Q: The target is hydrogenase 2 maturation endopeptidase from Bacteroidales: MKDILILGIGNLVLKDEGVGIHIIHRLEQMQLPEGVDILDGGTGGIFLIGTLQQYRHIIMIDATLDSLPPGTVRRIKPRFSIDYPLLLSAHEIGLKDMIDAMILQDNIPDIELIVVTAKDIQEIGMELSPDVKKSMNNIIELIYDIINEIRCKQLNFGREIMYRVKP

The starting binder is a nanobody, numbered sequentially along its chain: QVQLVESGGGLVQPGGSLRLSCAASGITISESSVGWYRQAPGKQRELVARSYYSLYTEYADSVKGRFTISRDNDKSTVYLQMNSLKPEDTAVYYCNIRSQEGIYNDDNLSWGQGTQVTVSS

Here is the predicted structure of the unmutated complex.
């Protein structure tokens, strides 16, 4: 069982829908902690299930449509497929079917979802909108926050008494 | 209320050293990523260094090898050790930390008031 997979999903040629892939490309330039893998999932969809099920934790990144300002980055911890917000890549990759299949198999990783509010939808282009492009630093920060949280829980499991009273 | 207070700035000759401190209250810095930024007159604020917990430290290319970020979690303080200072390092130096959970945008970053660093021959 592998530890953490950072998964970017989306379509690089549809502007803000490519944000997850842009993040993976940036992470390739960085030194990642041991046990952290990255994957450009593209629009691979249900074909990703076997890969995802090799990991205990998945950090998934995509753009969303909501009423928040473009470039707003949020963390979501979904339990069921209905908990997933409207993701720009979800239709193309069959995300709901993928999640439902893993749940039916009783073999779903611990999924953390990072979403960024898109501005430009269904437009052809390789570049992110300005606000979404600026949000990449916030996405990276949140990725490391999630990694740190996972690693603290792993240490706390082995040193439970030391960390339970943390304020 | 998250409060950040920078200190340790001053006037120094080229080649000199300074150690900046960022004292934090109202937040647990061991559970946060902390950044140092600087702003020279007439320029935009730019990243100098960011510590992502103990997992990764990012430095601007212009300061790699000269500046080191570090923490003292017991004192809720983040440091920036600046060696081999150059005139182009002259700026107001700010620290920041994210003050809100759940939403990550530039508006929920907490900043200190800044400390002036002047490097002149």
């Amino acid at each position: 069982m592998k530890d953490i997979l950072i998964l970017g999903i989306g379509n690089l040629v549809l502007k803000d829908e490519g944000v997850g892939i842009h993040i993976i490309h940036r992470l390739e330039q960085m030194q990642l902690p041991e046990g952290v893998d990255i994957l450009d999932g593209g629009t691979g969809g249900i074909f990703l299930i076997g890969t995802l099920q090799q990991y205990r934790h998945i950090i998934m990144i995509d753009a969303t449509l909501d009423s928040l300002p473009p470039g707003t980055v949020r963390r979501i911890k979904p339990r069921f497929s209905i908990d997933y917000p409207l993701l720009l890549s979800a239709h193309e990759i069959g995300l709901k079917d993928m999640i439902d299949a893993m749940i039916l198999q009783d073999n779903i990783p611990d999924i953390e979802l990072i979403v960024v509010t898109a501005k430009d939808i269904q437009e052809i282009g390789m570049e992110l909108s300005p606000d979404v492009k600026k949000s990449m630093n916030n996405i990276i920060e949140l990725i490391y926050d999630i990694i740190n949280e996972i690693r603290c829980k792993q240490l706390n499991f082995g040193r439970e008494i030391m960390y339970r009273v943390k304020p | 209320q998250v409060q950040l207070v920078e200190s340790g700035g001053g006037l120094v000759q080229p080649g000199g050293s300074l150690r900046l401190s960022c004292a934090a209250s109202g937040i647990t810095i061991s559970e946060s990523s902390v950044g140092w930024y600087r702003q020279a007159p007439g320029k935009q604020r730019e990243l100098v260094a960011r510590s992502y917990y103990s997992l990764y430290t990012e430095y601007a290319d212009s300061v790699k090898g000269r500046f080191t970020i570090s923490r003292d979690n017991d004192k809720s303080t983040v440091y920036l050790q600046m060696n081999s200072l150059k005139p182009e390092d002259t700026a107001v130096y700010y620290c920041n930390i994210r003050s809100q959970e759940g939403i990550y945008n530039d508006d929920n970053l907490s900043w200190g008031q800044g400390t002036q660093v002047t490097v002149s021959s």

A: Every structure and outcome here is predicted, and none has been measured.

Q: The binder's Arg98, in CDR3, hydrogen-bonds to the target's Asn138 and rests against Glu141, forming a salt bridge. What does Arg98Lys do?

A: It is predicted to be very damaging, leaving no reliable bound pose. Lysine keeps the charge, but probably cannot replace arginine's broad guanidinium group, which can engage both helix residues at once.

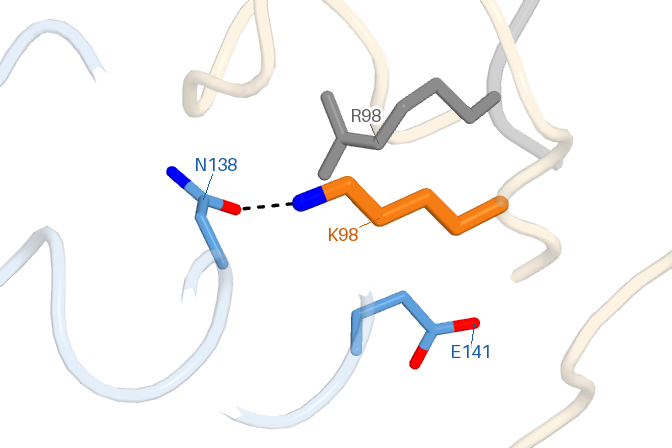
Arg98Lys beside the target's Asn138 and Glu141, with the old side chain gray, the new one orange and target residues blue. Here and below, any dashes link polar atoms that lie close in one sampled model; the text goes by what most predictions agree on, which may be fewer bonds.

Q: In CDR2, Tyr52 lies against Ile140, Glu141 and Tyr144 on that same target helix. How does Tyr52Phe fare?

A: It is predicted to be tolerated, with no real change, and the starting design stays. Phenylalanine keeps all three contacts, suggesting that the hydroxyl is dispensable. Elsewhere, the binder's Arg50 comes near the target's like-charged Arg26.

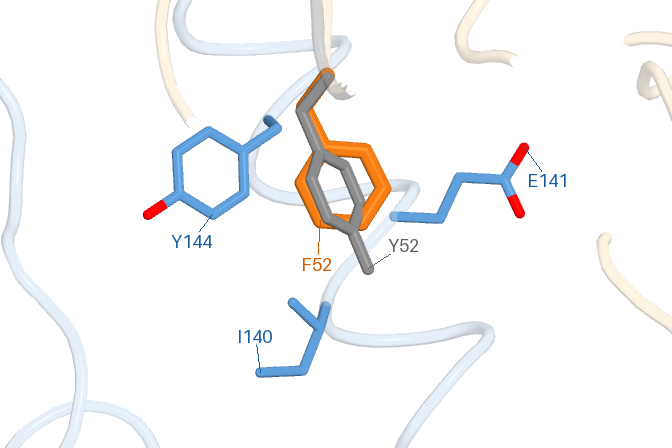
Tyr52Phe with the target's Ile140, Glu141 and Tyr144.

Q: What about Glu31Asp with Glu58Leu? Glu31 in CDR1 has no lasting target contact, while Glu58 in CDR2 forms a salt bridge with the target's Arg26.

A: The calculation disfavors this mutant. Asp31 still has no regular partner, and Leu58 only grazes Arg26. Losing the charge pair is a plausible cause, though the two mutations are not separated.

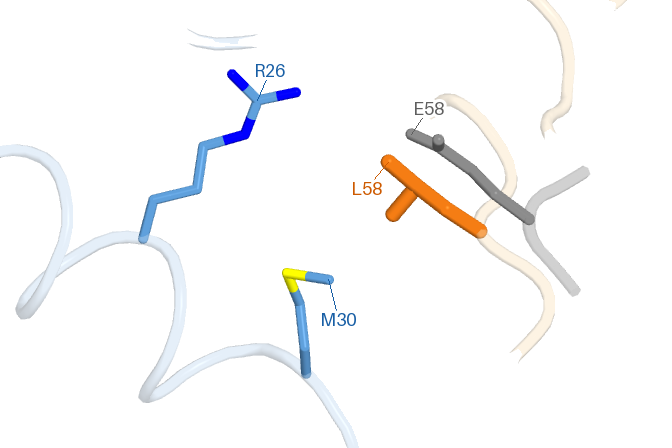
Glu58Leu with the target's Arg26 and Met30.

Q: Another mutant combines Glu31Tyr with Leu55Val. Leu55, in CDR2, nestles among the target's Pro33, Tyr144, Ile147 and Asn148. What happens?

A: Together they are predicted to be very harmful, and no dependable complex emerges. The shorter valine may fail to fill this largely nonpolar patch, but a bulky tyrosine at 31 could also be responsible.

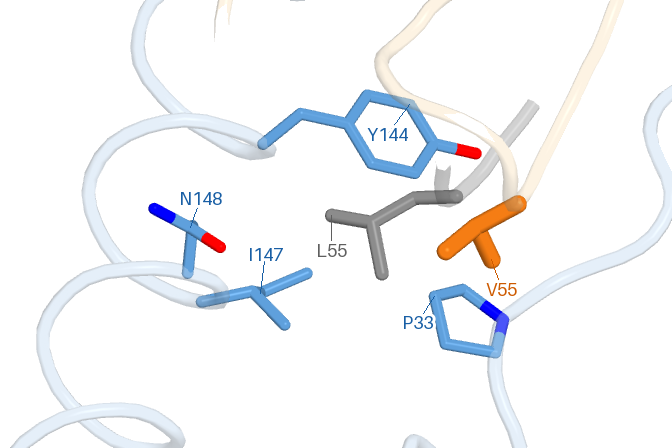
Leu55Val with the target's Pro33, Tyr144, Ile147 and Asn148.

Q: The neighboring Tyr56 touches the target's Met30, Gln31 and Tyr144. What comes of Tyr56Phe?

A: Removing this hydroxyl is predicted to be damaging. The ring keeps the same three partners, and the binder's Arg50 even gains a salt bridge with the target's Glu141, so the contacts do not explain the setback.

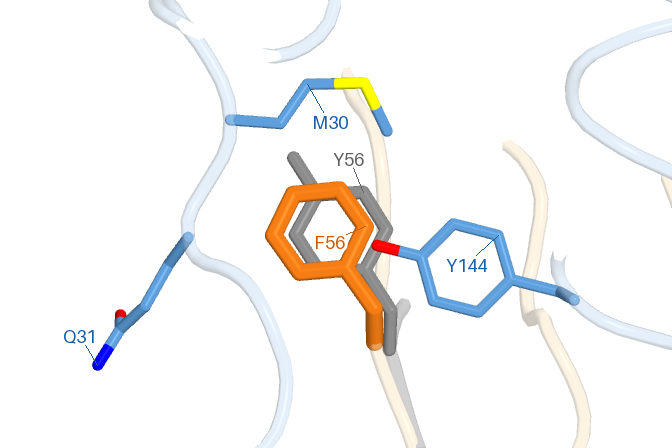
Tyr56Phe with the target's Met30, Gln31 and Tyr144.

Q: Tyr104 in CDR3 shares a backbone hydrogen bond with the target's Val73, leans on Val73, Glu141, Leu142 and Asp145, and hydrogen-bonds to Asp145. What if Tyr104Lys is paired with Glu31Arg, at the unengaged CDR1 position?

A: The pair is strongly disfavored by the calculation, which finds no convincing pose. Lysine might seem to suit the nearby acids, but it probably cannot fill the space between strand and helix as a ring does. Arg31 may share the blame.

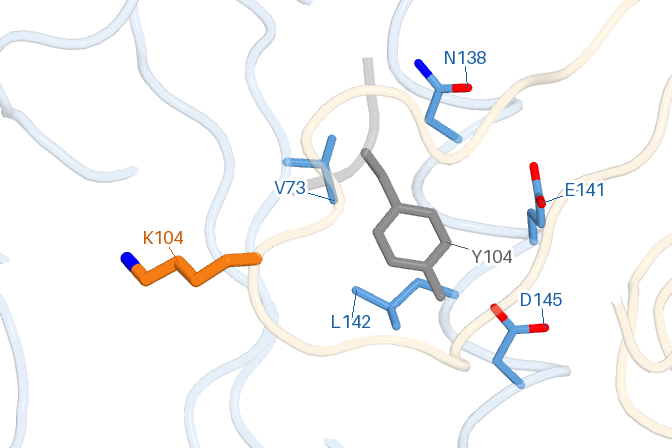
Tyr104Lys, laid onto the earlier design's pose, with the target's Val73, Glu141, Leu142 and Asp145.

Q: Back at Tyr52, which covers the target's Ile140, Glu141 and Tyr144, what is the effect of Tyr52Ala?

A: The mutation is predicted to be highly damaging, and the binder has no clear placement. Since phenylalanine is tolerated here, the ring appears to be what counts, and a methyl group would leave a gap against the helix.

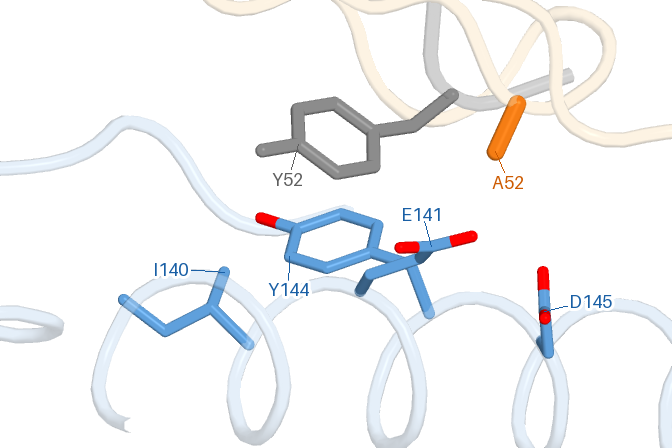
Tyr52Ala with the target's Ile140, Glu141, Tyr144 and Asp145.

Q: Ile29 in CDR1 makes no consistent target contact, and Gly102 in CDR3 just brushes the target's Val73, Arg74 and Arg75. How do Ile29Val and Gly102Pro do together?

A: They are predicted to be advantageous, and this becomes the best design so far. Val29 remains unengaged, while Pro102 forms a backbone hydrogen bond with the target's Arg75. The binder's Arg50 now lies against Glu141 in a salt bridge, and its Gln100 meets Asp145, although Arg98 and Tyr104 lose their packing against Glu141. Proline may hold the loop in a shape suited to the target's strand, but neither mutation is tested alone.

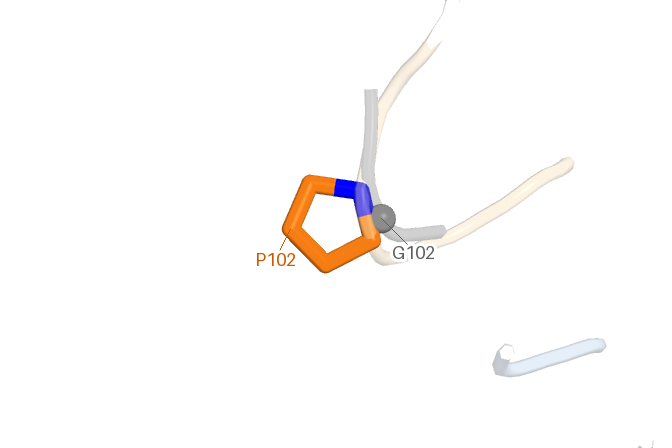
Gly102Pro, with no target residue close enough to be drawn.

Q: In that new design, Glu101 of CDR3 has no stable contact with the target. What does Glu101Gly change?

A: This is predicted to be helpful, so it is carried forward too. Gly101 has no partner either, but the binder's Tyr104 regains contact with the target's Glu141, while Ile103 loses touch with Arg74. The effect is presumably indirect: glycine may ease the turn before the proline, or remove a negative charge approaching an acidic helix.

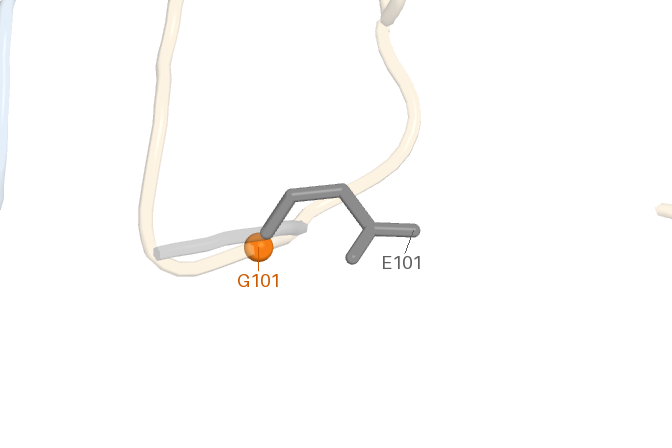
Glu101Gly, with no target residue near enough to appear.

Q: Arg98 still has its hydrogen bond to the target's Asn138 and its salt bridge with Glu141. What about Arg98Pro?

A: The calculation heavily disfavors it and yields no trustworthy pose. Proline can supply neither side-chain interaction, and it may also distort the base of CDR3.

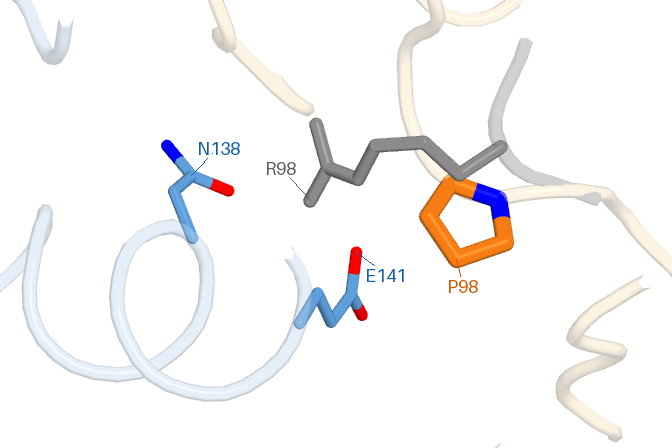
Arg98Pro with the target's Asn138 and Glu141.

Q: Tyr104 continues to link the target's Val73 with Glu141, Leu142 and Asp145. How does Tyr104Ser fare on its own?

A: It is predicted to be severely harmful, with no settled binding mode. Serine has a hydroxyl, but is probably too short to reach Asp145 from the strand or to cover Val73 and Leu142. As with lysine, the missing ring is a likely problem.

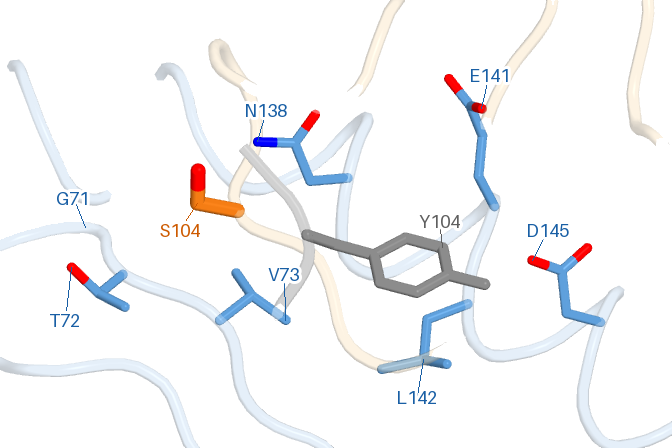
Tyr104Ser, laid onto the earlier design's pose, with the target's Val73, Asn138, Glu141, Leu142 and Asp145.

Q: Consider Tyr52Lys with Tyr56Phe. Tyr52 sits on the target's Ile140, Glu141 and Tyr144, and Tyr56 on Met30, Gln31 and Tyr144. What is the result?

A: This mutant is predicted to be very damaging. The pose shifts, with Lys52 touching Glu141 and forming a salt bridge with Asp145, and Phe56 keeping only Tyr144. The binder's Leu55 loses Ile147 and Asn148, while its Ser33 and Arg98 gain contacts with Glu141. The new polar interactions apparently cannot repay the lost packing. Tyr56Phe is already disfavored alone, so lysine's share is uncertain.

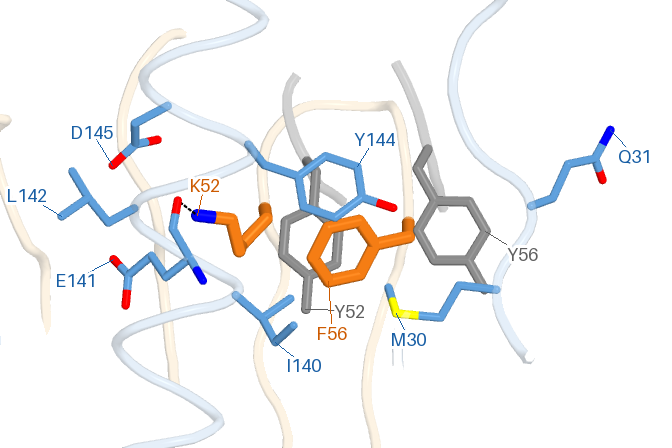
Tyr52Lys and Tyr56Phe with the target's Met30, Gln31, Ile140, Glu141, Tyr144 and Asp145.

Q: Tyr53 in CDR2 hydrogen-bonds to the target's Asp145 and lies against both it and Asn148. What does Tyr53Ala do?

A: The calculation favors it, making this the best design so far. Ala53 gives up Asp145 but touches Tyr144 and Asn148, and the binder's Ser33 comes into contact with Glu141. A small side chain may let the binder settle closer to the helix, which would outweigh the lost hydrogen bond.

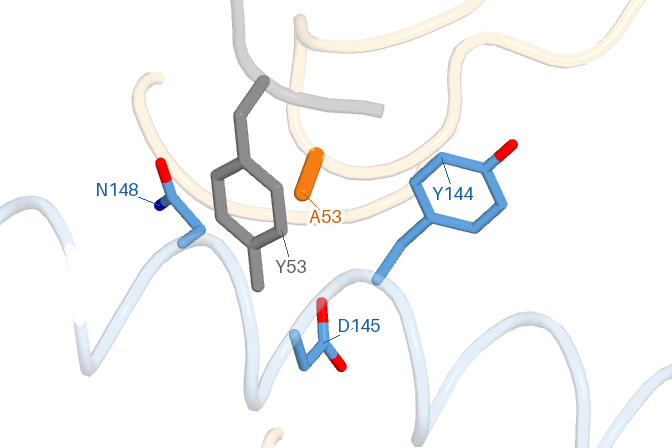
Tyr53Ala with the target's Tyr144, Asp145 and Asn148.

Q: With Ala53 in place, Arg98 still bonds to the target's Asn138 and Glu141. How does Arg98Lys do in this setting?

A: Once more it is predicted to be very harmful. This time lysine keeps both the hydrogen bond and the salt bridge, and the only contact lost is between the binder's Gln100 and the target's Asp145. That hardly explains so large a drop, though arginine's geometry may matter beyond its charge.

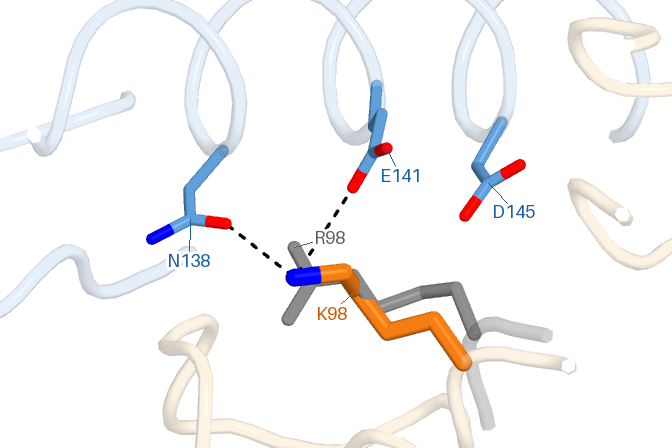
Arg98Lys with the target's Asn138, Glu141 and Asp145.

Q: In the best design so far, the binder's Glu31 now hydrogen-bonds to the target's Asn148. What follows from Glu31Val?

A: The mutation is disfavored by the calculation. Valine only skims Asp145 and Asn148, and its side chain cannot hydrogen-bond, which probably accounts for the loss. A position that starts out idle seems to have acquired a job.

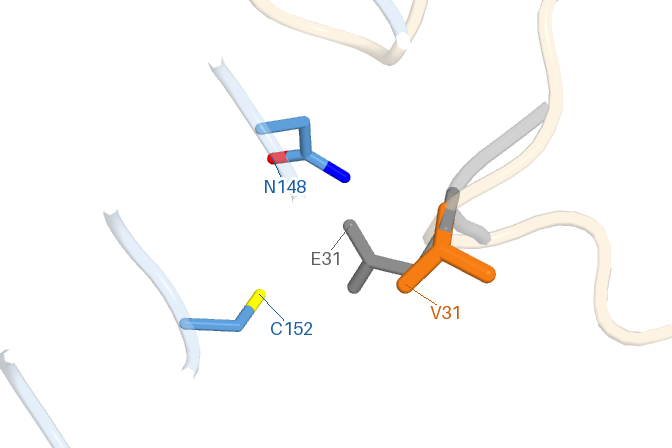
Glu31Val with the target's Asn148 and Cys152.

Q: Tyr52 now reaches the target's Met30 as well as Ile140, Glu141 and Tyr144, while Glu58 has only slight contact with Arg26. What about Tyr52Ile with Glu58Gln?

A: The combination is predicted to be highly damaging. Ile52 keeps only Glu141 and Tyr144, and Gln58 grazes the target's Asn137. The binder's Ser33 and Arg98 add interactions with Glu141, but its Leu55 loses Pro33, Tyr56 loses Gln31, and Gln100 loses Asp145. A branched side chain probably covers less of this surface than a flat ring, although Gln58 may contribute.

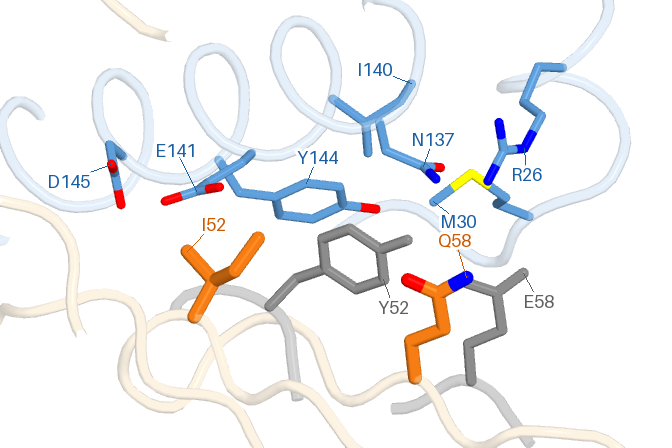
Tyr52Ile and Glu58Gln with the target's Arg26, Met30, Asn137, Ile140, Glu141 and Tyr144.

Q: Which design is best overall?

A: It is the one carrying Ile29Val, Tyr53Ala, Glu101Gly and Gly102Pro, which the calculation strongly favors over the start and models with a confident interface: QVQLVESGGGLVQPGGSLRLSCAASGITVSESSVGWYRQAPGKQRELVARSYASLYTEYADSVKGRFTISRDNDKSTVYLQMNSLKPEDTAVYYCNIRSQGPIYNDDNLSWGQGTQVTVSS

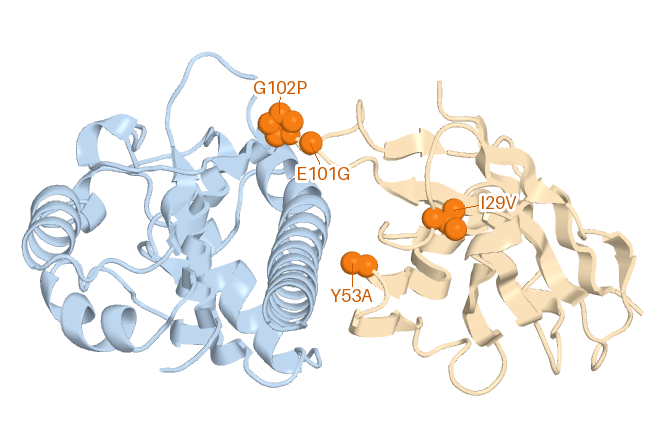
The whole final complex, with the target pale blue, the binder pale orange and the side chains that differ from the start as orange spheres.

Q: What does this target want from a binder?

A: The predictions favor a binder that covers the target's helix from Asn138 to Asn148, with CDR2 extending to the loop around Met30 and CDR3 pairing with the strand at Val73 and Arg75.

Three binder positions appear to carry the interface. Position 52 needs an aromatic ring, tyrosine or phenylalanine, over Ile140, Glu141 and Tyr144. Position 98 needs arginine facing Asn138 and Glu141. Position 104 is best left as tyrosine, spanning strand and helix and hydrogen-bonding to Asp145.

Around them, the predictions favor tyrosine at 56, a small alanine at 53, and glutamate at 31 once it reaches Asn148. Leu55 fills a nonpolar patch and Arg50 offers Glu141 a second positive partner, though neither is tested in isolation. In CDR3, glycine at 101 is favored, and so is proline at 102, at least together with Val29.

The changes to avoid are removing the ring at 52 or 104, trading aromatic packing for a charge aimed at the target's acids, and assuming that conservative swaps such as Arg98Lys or Tyr56Phe are harmless.